Our starting design is an antibody Fv, modelled with its loops resting against a largely helical face of the target, an Xcc1710-like domain-containing protein.

Here is the target: MKLHLHSDAGQPLFTGYGADHVLINDRRYESGLLLTPAGVEPAPWADARFETLVAAHFEWIAGHDLDILLFGTGTRLRFPHPALTRALVEARIGLEVMDIGALCRTYNILAGEGRQVGAAVLIEAG

And here is the starting design: VH: QVQLVQSGAEVKKPGASVKVSCKAFGYTFTKYLMHWVRQAPGQGLEWVGWIIPSKGFTNYAQKFQGRVTMTRDTSISTAYMELSRLRSDDTAVYYCARLDVSRVRLDIWGQGTMVTVSS VL: DIQMTQSPSSVSASVGDRVTIACRASESVFILANWYQQRPGKAPQLLIYAASNLQSGVPSRFSGSGSGTDFTLTINSLQPEDFATYYCQQLYVSPLTFGGGTKLEIK

Predicted structure:
Amino acid sequence: MKLHLHSDAGQPLFTGYGADHVLINDRRYESGLLLTPAGVEPAPWADARFETLVAAHFEWIAGHDLDILLFGTGTRLRFPHPALTRALVEARIGLEVMDIGALCRTYNILAGEGRQVGAAVLIEAG
Amino acid sequence: QVQLVQSGAEVKKPGASVKVSCKAFGYTFTKYLMHWVRQAPGQGLEWVGWIIPSKGFTNYAQKFQGRVTMTRDTSISTAYMELSRLRSDDTAVYYCARLDVSRVRLDIWGQGTMVTVSS
Amino acid sequence: DIQMTQSPSSVSASVGDRVTIACRASESVFILANWYQQRPGKAPQLLIYAASNLQSGVPSRFSGSGSGTDFTLTINSLQPEDFATYYCQQLYVSPLTFGGGTKLEIK
């Protein structure tokens, strides 16, 4: 899926997605990642499946300077167990869980507005 | 090359405090979580808590709430665990251990610090 | 909290034997269970992570299996240096919790 962009700032944005990848500034990524306005960061969940997510993944995110985390669960919407995400609450980071399409569109809007937003991308296809 | 080096053994009286240090070598200190685990003589392993070195956030096991404080100094790649109001049942070896978040493992452990609490 | 129940608490075996140690979680931890070896007077050393992945430098006679609530550590062809205490651990959620340990003694 290609995305229509409205950014004029040159910041990293999602430009497409599929079952096994995302495109960020037209570059293809095939493993889980974190996208922030500062760029793409390799994530500790790079090779994880939804069922192998752990509290430590969210604790790692809590070490970032974010107001909002968008957590993409891939092609279908799934909700992490509340015990996994406690560190985000303690760090005052808002959490929104969504599928990959909603993630890409919502991130581009919030980042384009200058928000301190992160997009955690889960890619389960090998 | 990658290692955690802890401060030396300590002998304390009940009611005192102890502060154990854990210095990291050979890796980027702020990219990993640091855990603390203790082991009383002849007993199993007991999780004490963790610290996120980049921001200093902590999480403690319920039994240590109010008595333990974990801190770090990122300029010298060192984590600290302070335990106050010591009791004889706090006698244990205290380990720091690095969590490799990517593989979800405590892959590097310090050598341990024996803390003995006796009158 | 997720309790890890380890069995047996001790086992005696001969060099060359196959030894199996079990660990049960009080609720599913998926594959997020690890195994450690601890020699007397030493820090724990990681053997197995994510139920079945062998840590670098660990001999291939060690293996792990399981998912959900039931996990197994197996030592094939036991060696004299395997005389130690073994711990399982869940890393799904905090607080991290360990099994009570299995002391392996050489007959």

Nothing you will see is measured; structures and binding effects alike are computed predictions. Numbering runs sequentially along each chain. HC and LC mark the binder's heavy and light chains, and residues without either label belong to the target.

In the middle of the site is Glu59. HC Leu33, HC Trp50 and HC Ile52 pack against it, while HC Trp50 and LC Ser94 give it hydrogen bonds. Nearby, HC Val101 rests on Pro44, Ala56 and His57, and both HC Val104 and LC Leu32 cover Val54. HC Ser54, HC Lys55 and LC Tyr92 hydrogen-bond to the target's backbone. We compare each mutant with the best so far, which we call the working design.

## HC F57T/V104Y

We assess HC F57T/V104Y, and the mutant is predicted to bind less strongly than the starting design. HC Phe57 had covered Ala62 and Ala91, and HC Val104 had covered Val54; now the binder cannot be placed reliably. Threonine may offer too little nonpolar surface, or tyrosine too much bulk, but we cannot separate the two.

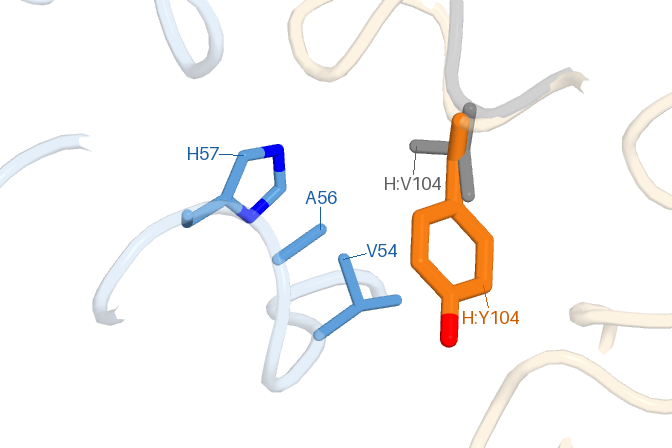
HC V104Y is laid onto the earlier pose near target Val54, Ala56 and His57, with the old side chain gray, the new one orange and target residues blue. The close-ups each come from a single predicted structure, whose polar contacts are dashed; a bond that most other predictions lack is treated as absent in the text.

## LC L91F

With LC L91F in place, predicted binding falls. LC Leu91 only grazed Val54, yet the mutant has no dependable pose. Perhaps a rigid aromatic ring does not fit where leucine did.

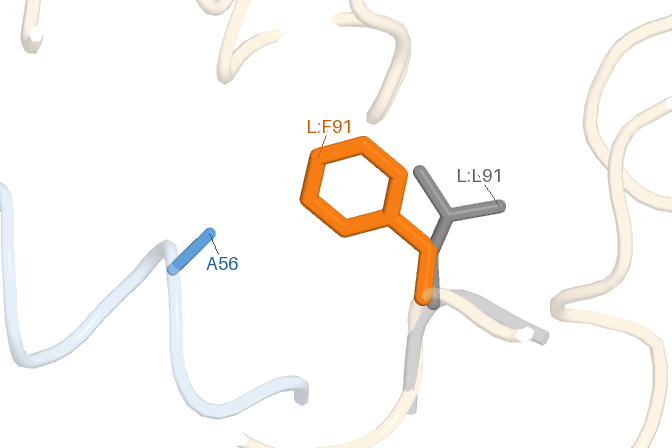
LC L91F is shown with target Ala56.

## HC V104T

With HC V104T, modelled binding is weaker than for the working design. Valine lay against Val54, and the mutant's placement is uncertain. Threonine has nearly valine's shape but swaps a methyl for a hydroxyl, which suggests that this contact prefers nonpolar surface.

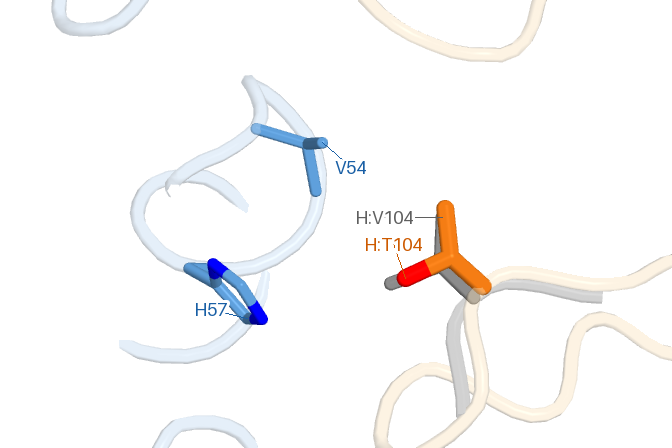
HC V104T is shown with target Val54 and His57.

## HC F57L/LC L96Y

HC F57L/LC L96Y is worth a look, because it improves predicted binding. HC Leu57 keeps phenylalanine's contact with Ala91 and trades Ala62 for Glu90. LC Leu96 had no consistent contact, whereas LC Tyr96 reaches Glu59, packing against it and donating a hydrogen bond. Meanwhile, LC Ser94 loses its bond to Glu59, and HC Lys55 gains one to the backbone of Ala62. Tyrosine's hydroxyl suits a carboxylate, but either mutation could be responsible. We carry both forward.

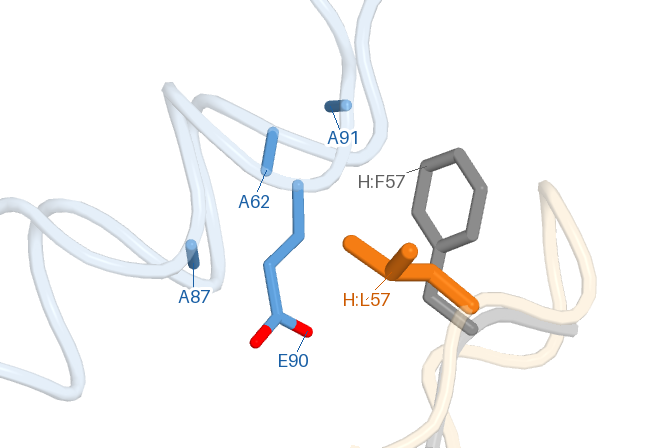
HC F57L is shown with target Ala62, Ala87, Glu90 and Ala91.

## LC I31N/Y96W

When we assess LC I31N/Y96W, it is predicted to bind far less strongly than the working design. LC Ile31 had rested on Thr52, and LC Tyr96 had bonded to Glu59; no convincing pose remains. Tryptophan is bulkier and lacks the hydroxyl, while asparagine makes a nonpolar contact polar. Either could be costly.

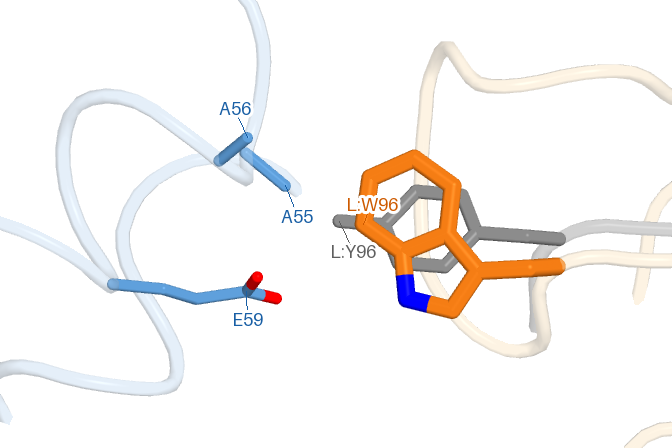
LC Y96W is shown with target Ala55, Ala56 and Glu59.

## HC N59D

With HC N59D in place, computed binding stays about level. Asparagine just brushed Glu90, whereas aspartate forms a salt bridge with Arg86. Possibly the cost of shedding water, or the nearby charge of Glu90, offsets that attraction. We keep asparagine.

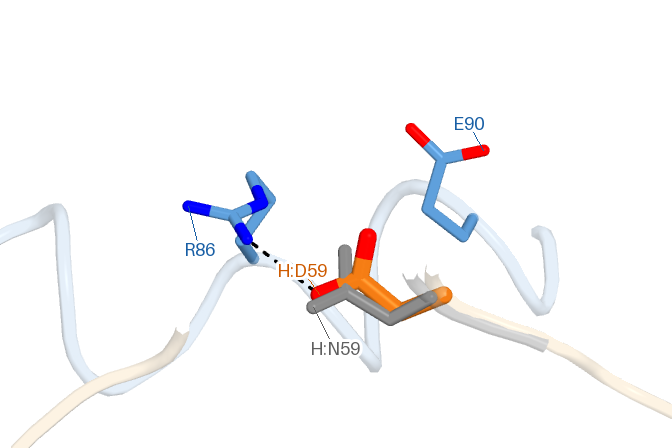
HC N59D is shown with target Arg86 and Glu90.

## HC L33M/LC S94K

With HC L33M/LC S94K, binding is expected to be far weaker than for the working design. HC Leu33 had pressed against Glu59, while LC Ser94 skimmed Ala55 and Glu59. You might expect lysine to suit a glutamate, but the mutant finds no reliable placement. Either longer side chain may crowd the groups already around Glu59.

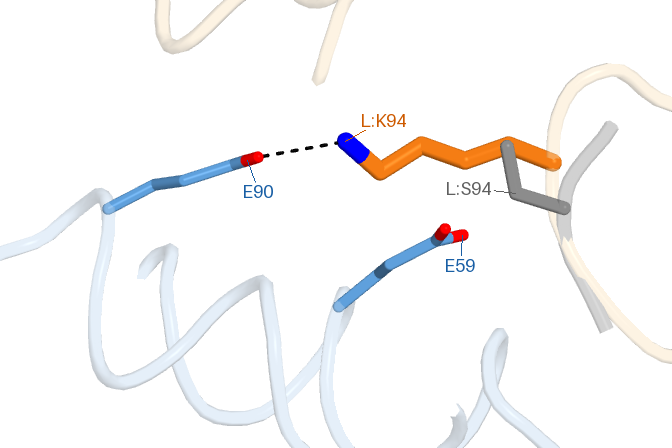
LC S94K is shown with target Glu59 and Glu90.

## HC V101G

HC V101G deserves a look, because it severely impairs predicted binding. In the working design, valine nestles among Pro44, Ala56, His57 and Trp60; with glycine, the pose is unresolved. Removing the side chain probably leaves a gap, and it may loosen the loop too.

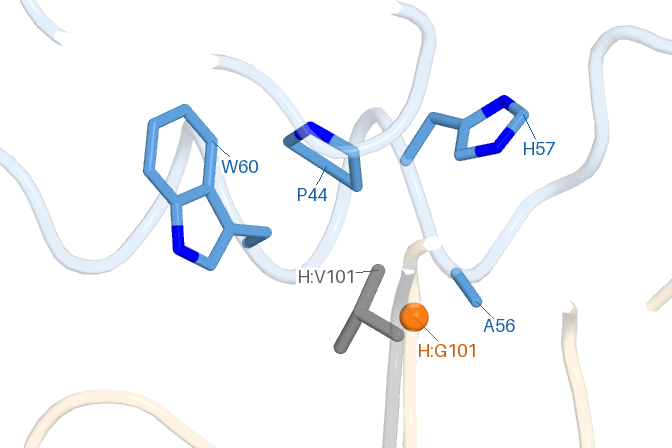
HC V101G is shown with target Pro44, Ala56, His57 and Trp60.

## LC S94P

We assess LC S94P, and this mutant is predicted to bind far more strongly than the working design. Serine and proline both touch Ala55 and Glu59 only lightly, so the contacts do not explain it. Proline restricts the backbone and may hold the loop in a useful shape, at a position where serine has already lost its hydrogen bond. Proline joins the working design.

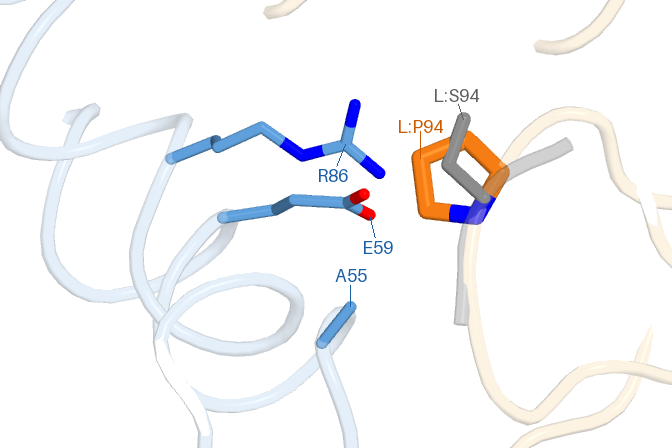
LC S94P is shown with target Ala55, Glu59 and Arg86.

## HC L33R/S102A

With HC L33R/S102A in place, modelled binding falls sharply. HC Leu33 had packed against Glu59 and HC Ser102 against Pro44, and the mutant gives no trustworthy pose. Arginine may be too large here despite its complementary charge, though alanine could share the blame.

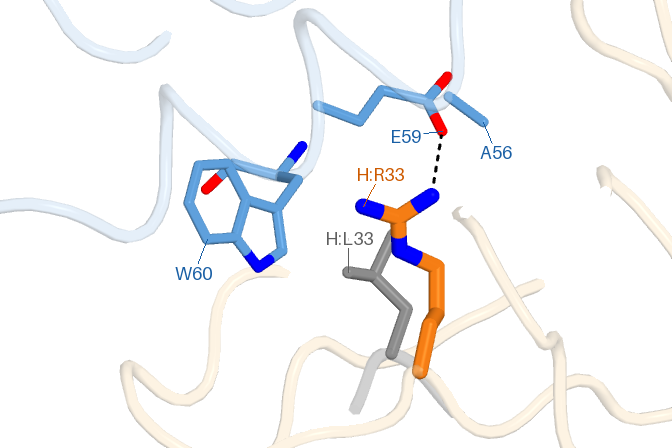
HC L33R is shown with target Ala56, Glu59 and Trp60.

## LC F30I

With LC F30I, predicted binding is stronger than for the working design. By now phenylalanine only grazes Glu51, and isoleucine does the same, so the contacts offer no clear reason. We carry isoleucine forward.

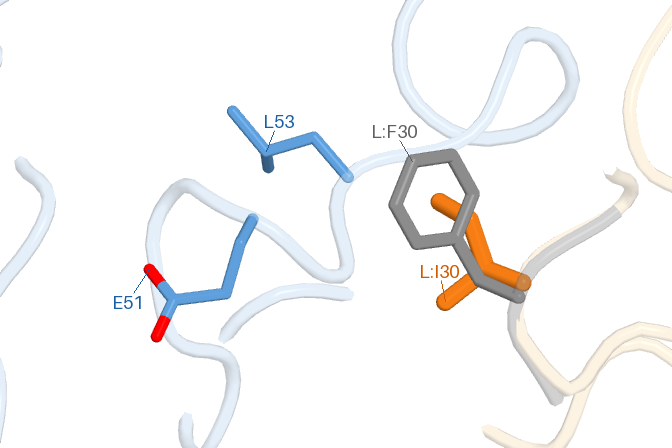
LC F30I is shown with target Glu51 and Leu53.

## HC L57K/LC I30L

HC L57K/LC I30L merits a look, because it greatly impairs computed binding. HC Lys57 contacts Ala62 in place of Glu90 and Ala91, while LC Leu30 still brushes Glu51 and now also Leu53. Elsewhere, HC Leu33 comes off Glu59, HC Ile52 comes off Ala62, and HC Ser54 loses its bond to the backbone of Gly63. That suggests a disturbed heavy-chain fit, although neither mutation is tested alone.

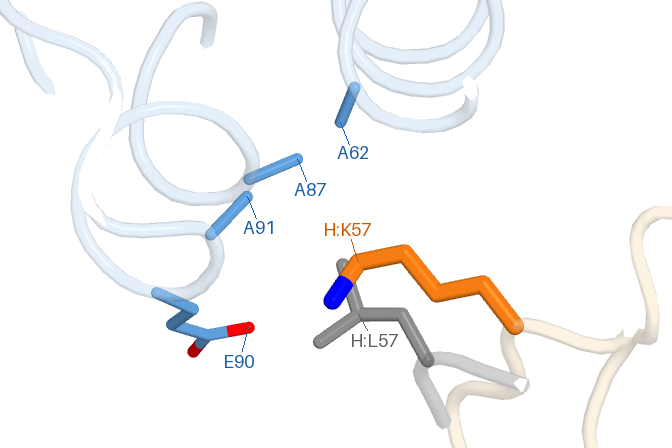
HC L57K is shown with target Ala62, Ala87, Glu90 and Ala91.

## LC V93T

Assessing LC V93T, we find it is predicted to bind less strongly than the working design. Valine packed against Ala83, whereas threonine makes only glancing contact with Ala83 and Ala55. A hydroxyl is probably a poorer partner for alanine's methyl group.

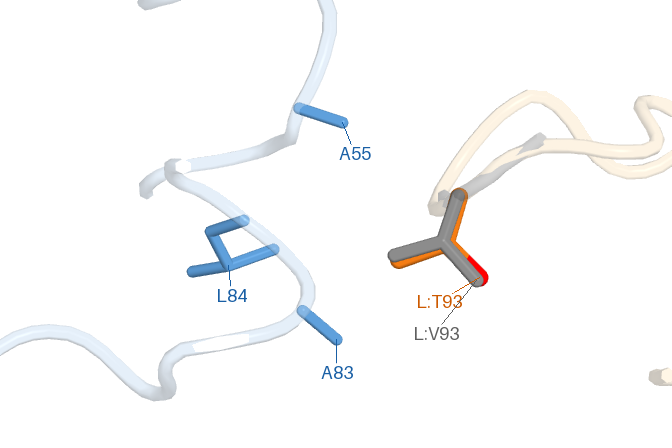
LC V93T is shown with target Ala55, Ala83 and Leu84.

## HC T58S

With HC T58S in place, predicted binding holds roughly steady. Both side chains scarcely reach Glu90. HC Asn59 gains a hydrogen bond to Glu90 while HC Ser102 loses its packing against Pro44, changes that may cancel. We keep threonine.

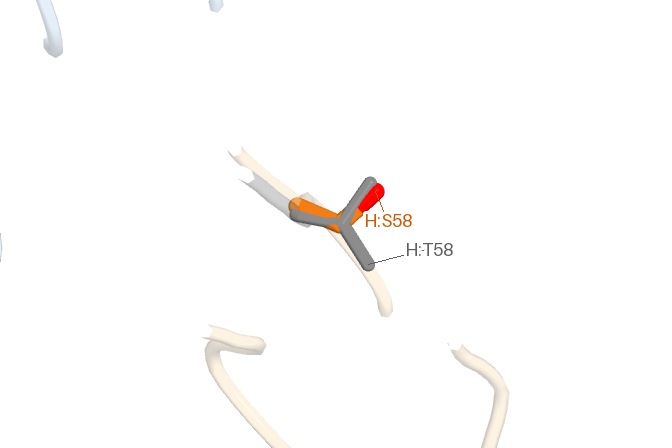
HC T58S is shown, with no target residue close enough to draw.

## HC L33I/L99I

With HC L33I/L99I, modelled binding is stronger than for the working design. Like the leucines before them, HC Ile33 lies against Glu59 and HC Ile99 lightly touches Ala56. Branching nearer the backbone may refine the fit, but the contacts do not tell us why the pair helps or which mutation matters. We keep both.

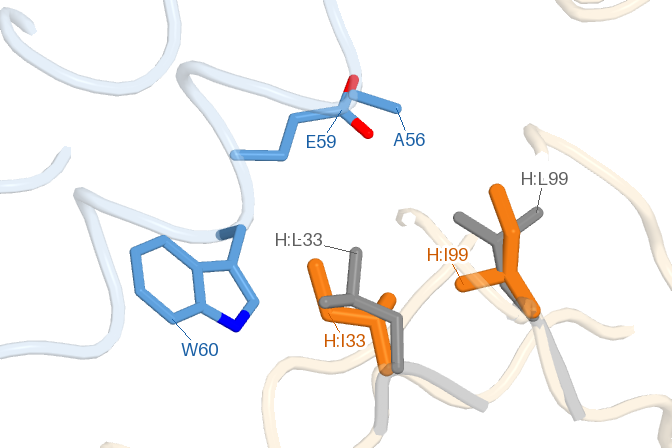
HC L33I/L99I is shown with target Ala56, Glu59 and Trp60.

## What this target wants

The best design overall carries HC L33I/F57L/L99I and LC F30I/S94P/L96Y. It is predicted to bind far more strongly than the start, with a confidently modelled interface.

Here is its sequence: VH: QVQLVQSGAEVKKPGASVKVSCKAFGYTFTKYIMHWVRQAPGQGLEWVGWIIPSKGLTNYAQKFQGRVTMTRDTSISTAYMELSRLRSDDTAVYYCARIDVSRVRLDIWGQGTMVTVSS VL: DIQMTQSPSSVSASVGDRVTIACRASESVIILANWYQQRPGKAPQLLIYAASNLQSGVPSRFSGSGSGTDFTLTINSLQPEDFATYYCQQLYVPPYTFGGGTKLEIK

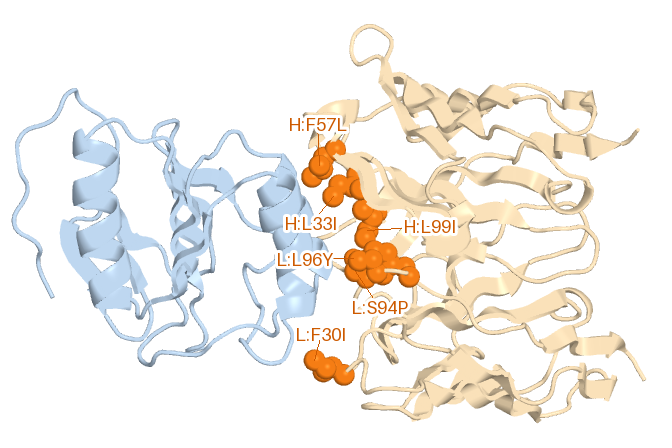
The final complex shows the target in pale blue and the binder in pale orange, with side chains that differ from the start as orange spheres.

The predictions favor surrounding Glu59 with neutral aromatic hydrogen-bond donors, HC Trp50 and LC Tyr96, beside a branched nonpolar residue such as HC Ile33. They favor compact nonpolar side chains on the neighbouring patches: HC Val101 among Pro44, Ala56, His57 and Trp60; HC Val104 and LC Leu32 on Val54; LC Val93 on Ala83; and HC Leu57 on Glu90 and Ala91. HC Ser54, HC Lys55 and LC Tyr92 supply hydrogen bonds to the target's backbone, though no mutant tests them. Light contacts matter too, with LC Pro94 and LC Ile30 each favored in a single mutation.

The predictions argue against making the contacting valines polar, stripping HC Val101 of its side chain, or enlarging LC Leu91 to phenylalanine. They also caution against adding long positive side chains just because glutamates are near, although that evidence comes entirely from paired mutations. On this face, they favor close nonpolar packing with well-placed neutral donors.